The binder covered a surface of an acyl-CoA thioester hydrolase from Pseudonocardiaceae where a helical stretch lies beside an exposed β-strand. It was a 74-residue minibinder, and all structures and outcomes described here were computed, not measured.

Target sequence: MADARPVHVHRVRVRPVDCDRRGAVHASRYPVFFEAAMVEALRSLLGSYKELEKRGIDLVVAETSVRYLNPARFDDLLRIAVRVRTLGTTTLTVGFDADVDGTPIATAWHRYVSFGTPQLRSTPIPDEFRRALEPRGPVRR

Starting binder: SIREYREIAIFMLSRYRRRLPDRRRDRLFGKLREKRGRVRVYDFYDENGEEVLRVRIELSDDGEEIREITAIII

The predicted pose of the binder on its target:
């Protein structure tokens, strides 16, 4: 089964502040990197992360998992592929695959629930956002 | 160690919890609920005693590293 094509690829240079005394990235930094990757993915797809806020919609993480495979180290260029795994009516599961030069570093997923912020209840993902999150139809080729 | 797990839990809560913002929300109190082999399950509570996070941690074979963390944000 082939993986879905990434909707976004995020890159981050590992800094000394990201690392423990052994020079390996702290486990606590990976959620930060994945959050940033998601924010940038939404910016790429929607033009601005604030577009969700303007429509009274928030994507709230209900469940997440991170699996640590190999340590990333100071000055590595961490590549994070962001993929839509499932897209339901009110829910969205996004996968994150991090590598350094093809060596897998960590994998993660977030399960989001779409909430209407005025009513604080789950609400369908707006059609505009759904279309941006789904693969575009094959135009070529 | 529990300090590393708590640090990760505080980050997850501070970024993902929406309903109970508090300038003191980084004050979490963890309780070990389950220990089986290399798996540990912790519940975390805020200063009001409300459960806000449940974390399942799977450790490496030697027990020294975190292999996987799964969290349910309440």
């Amino acid at each position: 089964m082939a993986d879905a094509r990434p909707v976004h690829v995020h890159r981050v240079r590992v800094r000394p502040v990201d690392c423990d005394r052994r020079g390996a990235v702290h486990a606590s930094r990976y959620p930060v990197f994945f959050e940033a990757a998601m924010v940038e993915a939404l910016r790429s797809l929607l033009g601005s992360y604030k577009e969700l806020e303007k429509r009274g919609i928030d994507l709230v993480v209900a469940e997440t998992s991170v699996r640590y495979l190999n340590p990333a180290r100071f000055d590595d260029l961490l590549r994070i592929a962001v993929r839509v795994r499932t897209l339901g009516t009110t829910t969205l599961t996004v996968g994150f695959d991090a590598d350094v030069d093809g060596t897998p570093i960590a994998t993660a997923w977030h399960r989001y629930v779409s909430f209407g912020t005025p009513q604080l209840r789950s609400t369908p993902i707006p059609d505009e956002f759904r279309r941006a999150l789904e693969p575009r139809g094959p135009v070529r080729r | 160690s529990i300090r590393e797990y708590r640090e990760i839990a505080i980050f997850m809560l501070s970024r993902y919890r929406r309903r109970l913002p508090d300038r003191r929300r980084d004050r979490l109190f963890g309780k070990l609920r389950e220990k089986r082999g290399r798996v540990r399950v912790y519940d975390f509570y805020d200063e009001n005693g409300e459960e806000v996070l449940r974390v399942r941690i799977e450790l490496s074979d030697d027990g020294e590293e975190i292999r996987e963390i799964t969290a349910i944000i309440i």

The binder's first helix lay across target A27, S28, P31, V32 and E35. Its fourth strand paired with the target's strand through backbone hydrogen bonds to A62, T64, V66 and Y68. Each mutant was compared with the baseline, the best design up to that point. Below, residues belong to the binder unless marked as the target's.

The first mutant combined E7->N, R18->G and T70->A, and its predicted hold on the target was far looser. E7 in the helix had only grazed target S28, but loop residue R18 had formed a salt bridge with target D58, and T70 on the strand had hydrogen-bonded to target S65. Glycine and alanine can supply neither interaction. That may explain the loss, although the mutant could not be placed reliably on the target.

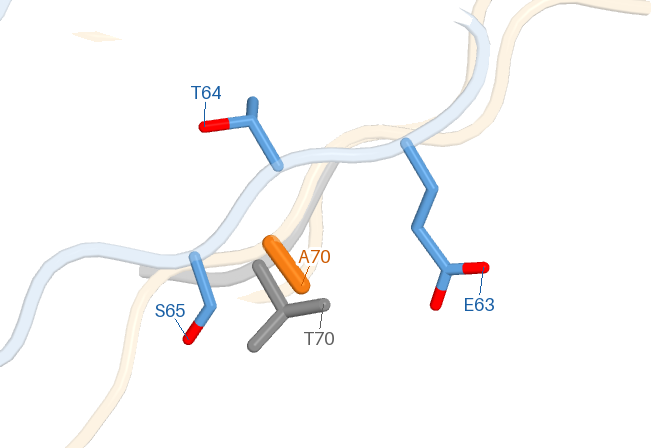
T70->A overlaid on the baseline pose near target E63, T64 and S65, with the old side chain gray, the new one orange and target residues blue. These views use one predicted model apiece and draw its polar contacts as dashes; only those that persist from model to model count as bonds in the text.

Against the baseline, I8->N, M12->H and I66->Q together were predicted to bind far worse. I8 had rested on target A27 and S28, M12 on target T64, and loop residue I66 on target Y68. All three hydrophobic side chains became polar, which plausibly made them costlier to bury. No dependable complex emerged to show which mattered.

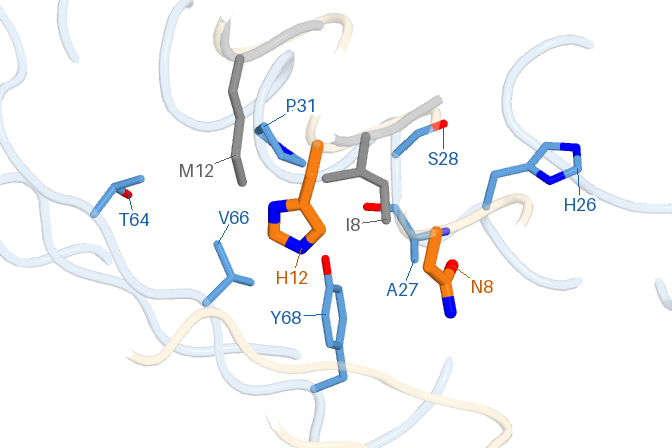
I8->N and M12->H overlaid on the baseline pose near target A27, S28, P31 and T64.

Introducing F11->L and E68->D sharply lowered the predicted affinity. F11 had covered target P31 and V32, a nonpolar patch suited to a broad ring. E68 had hydrogen-bonded to target S65 and formed a salt bridge with target R67. Both replacements were smaller and may have fallen short of these partners, but the mutant's position was uncertain.

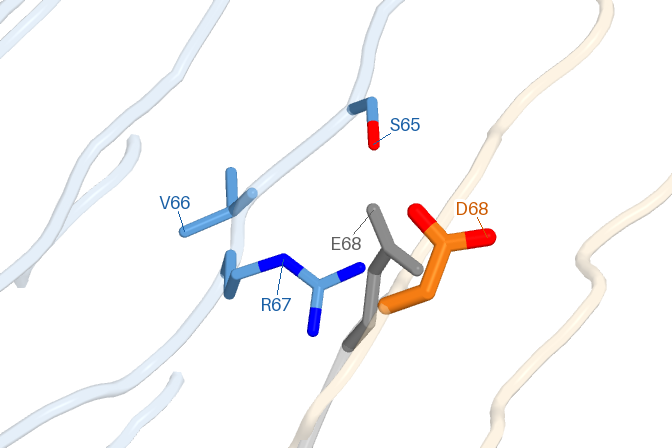
E68->D overlaid on the baseline pose beside target S65, V66 and R67.

With R15->W, R67->W and A71->S, the modelled hold was neither tighter nor looser. In the helix, W15 gave up the salt bridge to target E35 but lay against target E35, V61 and H110. On the strand, W67 removed a positive charge near target R67 and kept its backbone bond to target Y68, while S71 added a hydrogen bond to target T64. Gains and losses may have cancelled, and the edits were not kept.

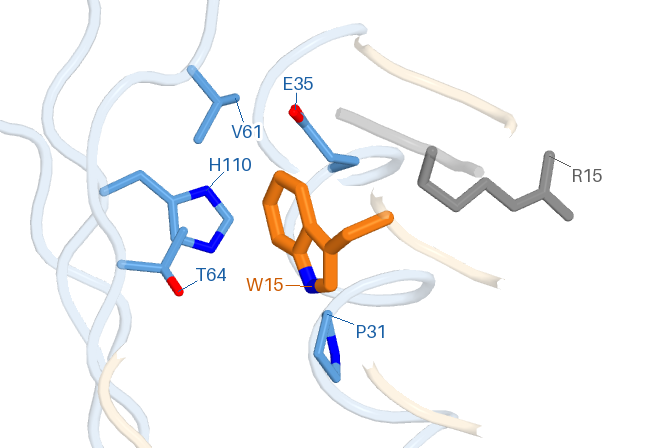
R15->W near target E35, V61 and H110, with the old binder overlaid on the new pose.

Relative to the baseline, F11->Y, R18->K and I72->R were expected to bind far worse. Tyrosine brought a hydroxyl to the nonpolar patch at target P31 and V32, and lysine kept the charge facing target D58 with less reach. Arginine could in principle have paired with target E63, which I72 had touched, but no credible pose was found.

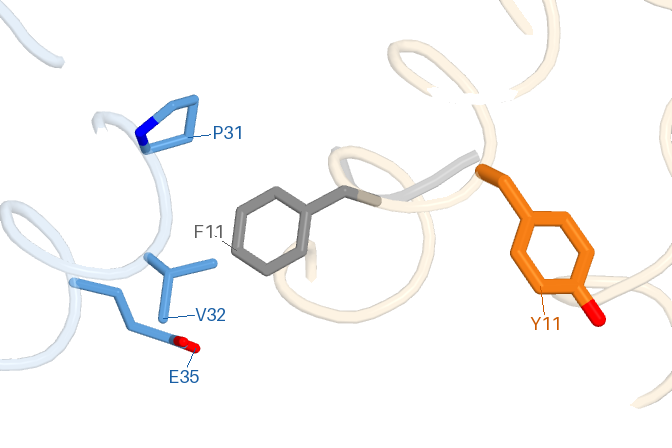
F11->Y overlaid on the baseline pose near target P31, V32 and E35.

Pairing F11->Y with R67->L also cut the predicted affinity steeply, leaving no trustworthy complex. Leucine would have removed the like-charge pairing with target R67, but any benefit went unseen. The recurrence of Y11 suggested that a hydroxyl was unwelcome by target P31 and V32, though neither edit was tested alone.

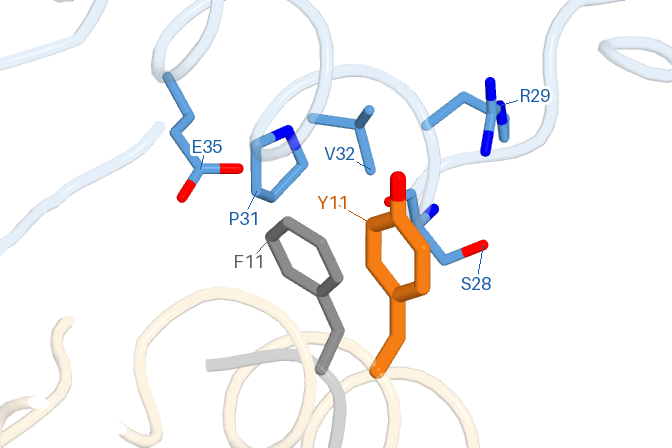
F11->Y overlaid on the baseline pose near target S28, R29, P31, V32 and E35.

After E4->R, E68->V and I73->L, the computed hold was far looser and the placement unreliable. E4 in the helix had only brushed target A27. Valine at 68 could not reproduce the polar bonds to target S65 and R67. I73 had sat against target V61 at the end of the paired strand, where leucine, lacking β-branching, may have been a poorer fit.

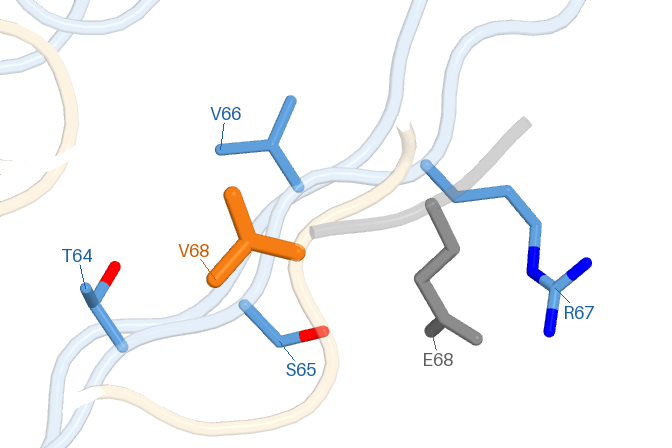
E68->V overlaid on the baseline pose beside target S65, V66 and R67.

Compared with the baseline, M12->F, T70->R and I72->V were predicted to bind worse. F12 and V72 kept their contacts with target T64 and E63, whereas R70 still touched target S65 but no longer hydrogen-bonded to it. The salt bridge from R18 to target D58 also disappeared, as did the contact of I8 with target S28. New contacts from F11 to target S28 and Y16 to target P31 apparently did not compensate.

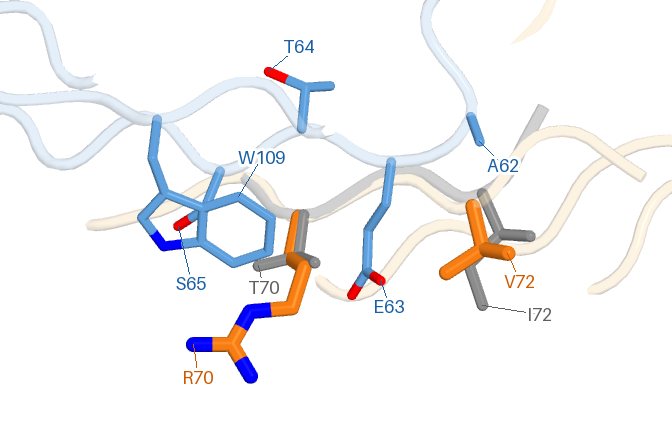
T70->R and I72->V near target E63, S65 and W109.

Introducing R67->E, E68->D and I73->M greatly reduced the expected affinity. An acid at 67 looked complementary to target R67, but the mutant also shortened that residue's existing partner, E68, and put a flexible methionine by target V61. Without a well-defined pose, these effects could not be separated.

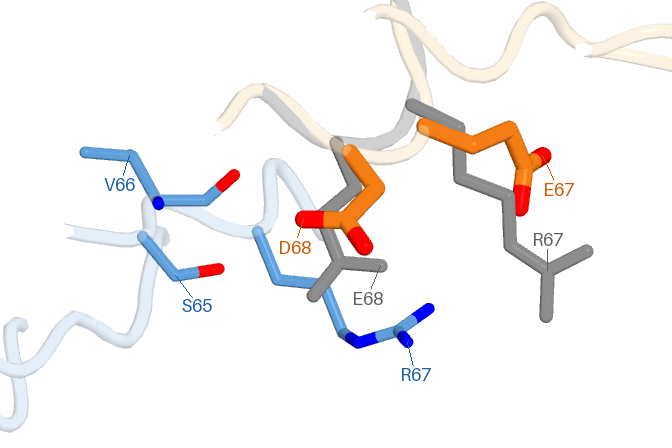
R67->E and E68->D overlaid on the baseline pose beside target S65, V66 and R67.

With M12->H, A71->V and I72->V, the predicted hold was far tighter. H12 stayed against target T64 and V72 against target E63. V71 kept its backbone bond to target T64 and added side-chain contact there. In the helix, E4 gained hydrogen bonds to target S28 and I8 reached target P31, although R18 lost its salt bridge to target D58.

Valine favors β-strands and fills more space than alanine, so V71 may have seated the binder more snugly. It was never isolated, however, and both of its companions had appeared in losing mutants. All three edits were carried forward as the new baseline.

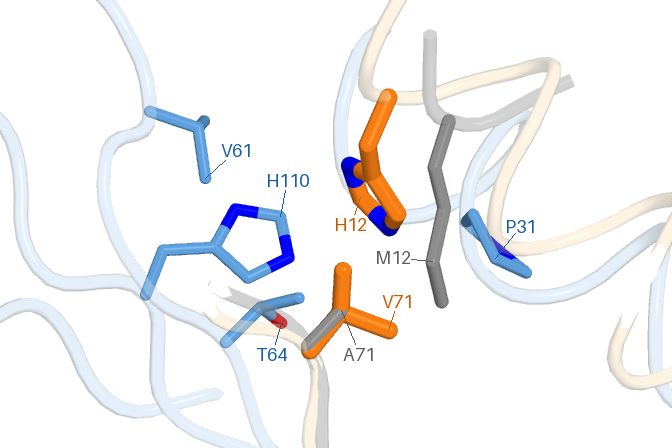
A71->V and M12->H near target P31, V61, T64 and H110.

Against this baseline, I8->L, E68->R and I73->V were modelled to bind far worse. L8 lost contact with target A27, and V73 kept its backbone bond to target A62. R68 hydrogen-bonded to target S65 but replaced the salt bridge to target R67 with like charges side by side, a likely penalty. E4 also lost its bonds to target S28, while R18 regained target D58.

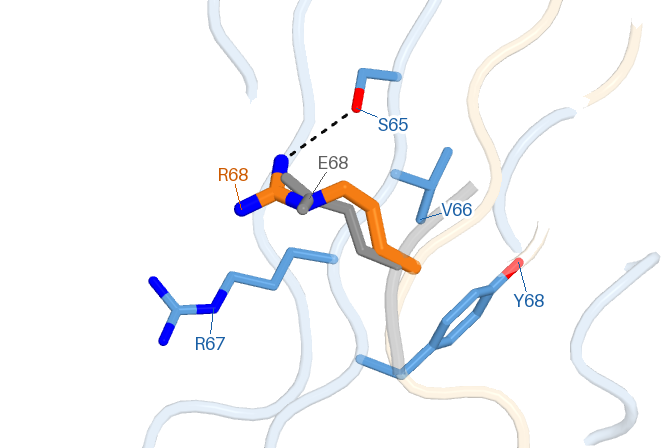
E68->R beside target S65, R67 and Y68.

Introducing A9->G, S60->T and R67->L lowered the predicted affinity greatly. Positions 9 and 60 made no lasting target contact before or after. L67 kept its backbone bond to target Y68 and shed both contact and charge repulsion with target R67. The binder shifted, and E4 came away from target H26 and A27. Glycine may have destabilized the helix, though L67 had now appeared in two losses.

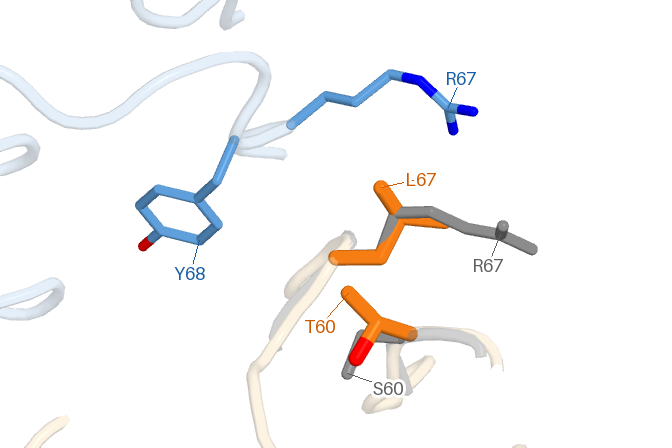
R67->L and S60->T, with target R67 and Y68.

With E4->I, F11->L and R18->S, the expected hold was looser. I4 lost the glutamate's contacts with target H26, A27 and S28, and position 18 remained out of contact. Where F11 had spanned target P31, V32 and E35, L11 reached only V32. H12 picked up target P31 as I8 lost it, but the smaller side chain at 11 probably left the patch less well covered.

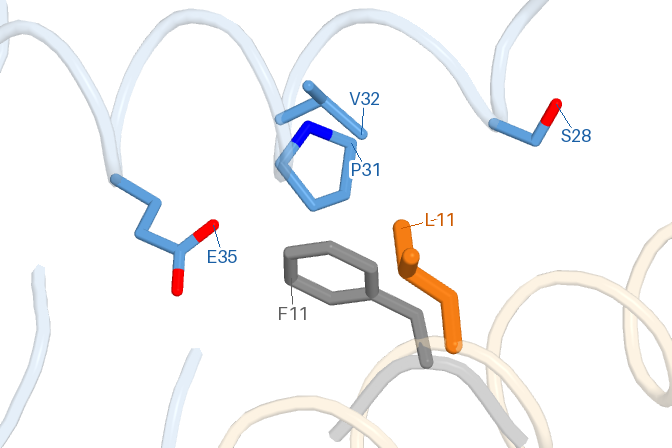
F11->L near target P31, V32 and E35.

Relative to the baseline, E4->A with E58->D was predicted to bind about equally well and was not adopted. A4 merely skimmed target A27 and S28, and D58 on the binder's third strand lost a faint contact with target R67. I69 gained a backbone hydrogen bond to target S65. The hydrogen bonds of E4 thus seemed dispensable, perhaps because water competes for such exposed groups.

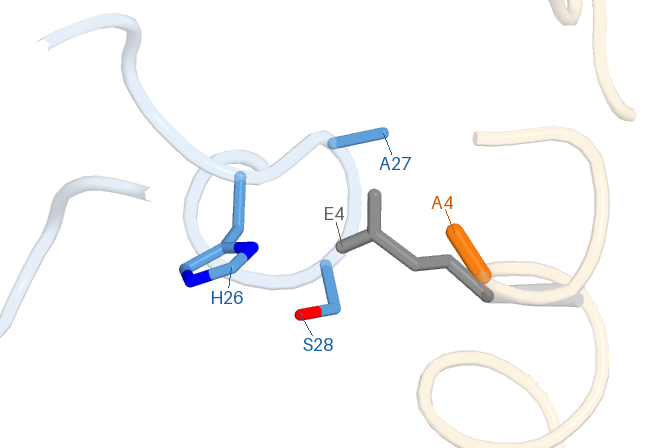
E4->A near target H26, A27 and S28.

Introducing E4->Q and I66->W caused a large drop in computed affinity. Q4 hydrogen-bonded to target H26 and S28, and W66 kept contact with target Y68 while extending to target A27. I8 lost target A27, so the bulky ring may have crowded the helix. Added contact did not in itself make a better design.

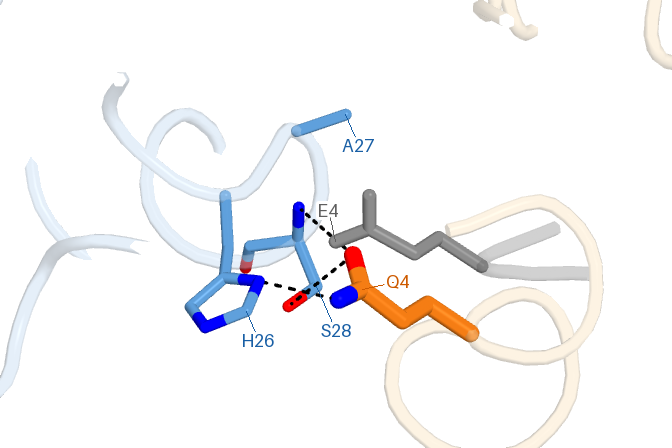
E4->Q near target H26, A27 and S28.

After R17->K, R18->L and I66->V, the modelled hold was far looser. Position 17 stayed clear of the target, L18 only grazed target D58, and V66 still met target Y68. E4 lost its backbone-directed bonds to target A27 and S28. A shorter side chain at 66 may have supported this end of the interface less well, but the contacts did not explain so large a loss.

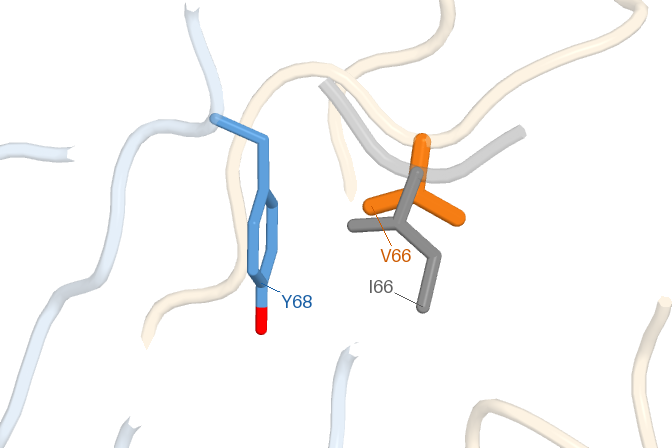
I66->V beside target Y68.

Compared with the baseline, E4->V, E58->Q and E65->K were predicted to bind far worse. V4 only brushed target A27 and S28, and neither Q58 nor loop residue K65 held a target contact. Since alanine had been tolerated at 4, lost hydrogen bonds were an insufficient explanation. Valine's poor fit in helices or the added positive charge near target arginines may have contributed.

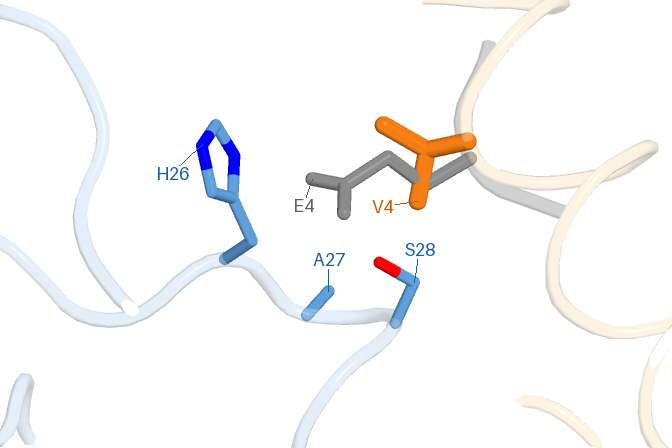
E4->V near target H26, A27 and S28.

Introducing E4->A, Y16->F and R67->K left the predicted affinity about the same, and the baseline stood. A4 again gave up its hydrogen bonds. F16 touched target V60 as the tyrosine had, suggesting that the hydroxyl contributed little. K67 kept the backbone bond to target Y68 and no longer sat close to target R67.

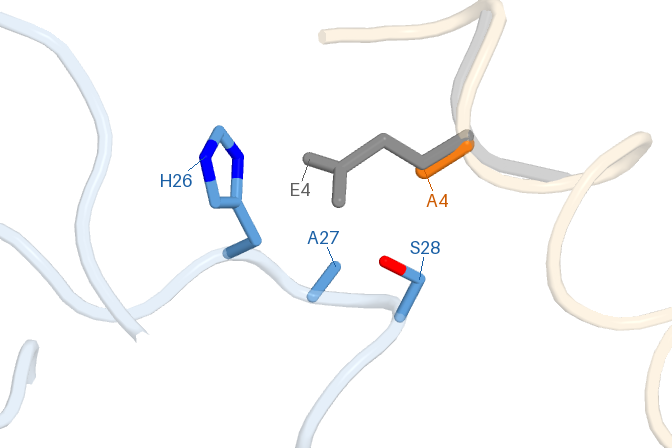
E4->A shown with target H26, A27 and S28.

With Y16->R and L20->A, the predicted hold was tighter. R16 in the helix traded the ring's contact with target V60 for a hydrogen bond to the backbone of target V61, a natural role for a long, flexible donor. Loop position 20 stayed out of contact. R15 settled against target E35, and R18 recovered its salt bridge with target D58. The new bond may have anchored this end of the helix, though A20 could also have helped the loop. Both edits were kept.

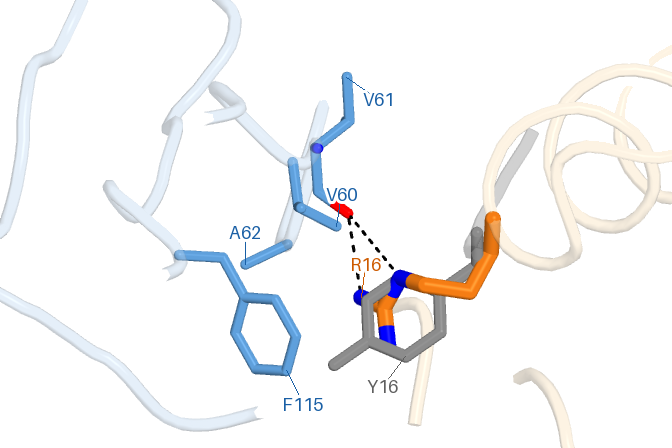
Y16->R near target V60, V61, A62 and F115.

That mutant was the best overall, carrying M12->H, Y16->R, L20->A, A71->V and I72->V. It had a confidently modelled interface and was predicted to bind far better than the start.

Final binder: SIREYREIAIFHLSRRRRRAPDRRRDRLFGKLREKRGRVRVYDFYDENGEEVLRVRIELSDDGEEIREITVVII

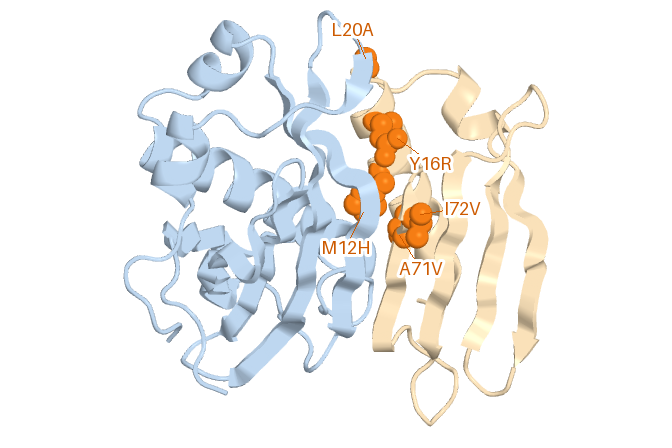
The final complex, with the target pale blue, the binder pale orange and side chains that differ from the start as orange spheres.

For this target, the predictions favored a strand paired with target A62 to Y68, with a helix covering the neighboring patch. On the strand, they favored glutamate at 68 for target R67, threonine at 70 for target S65, and β-branched residues at 69 and 71 to 73. Isoleucine was preferred at 73 and at 66, the latter against target Y68. In the helix, they favored isoleucine at 8 and phenylalanine at 11 over the target's A27 to V32 surface, histidine at 12 by target T64, and arginine at 16 for the backbone of target V61. Arginines at 15 and 18 complemented target E35 and D58, although neither salt bridge appeared essential.

Alanine at 4 and lysine or tryptophan at 67 were tolerated. The predictions argued against shortening or reversing the charge of E68, shrinking F11 or adding a hydroxyl to it, replacing I8, I66, T70 or I73, and placing glycine in the helix. Every mutant carried several edits, so these preferences remained inferences from combinations.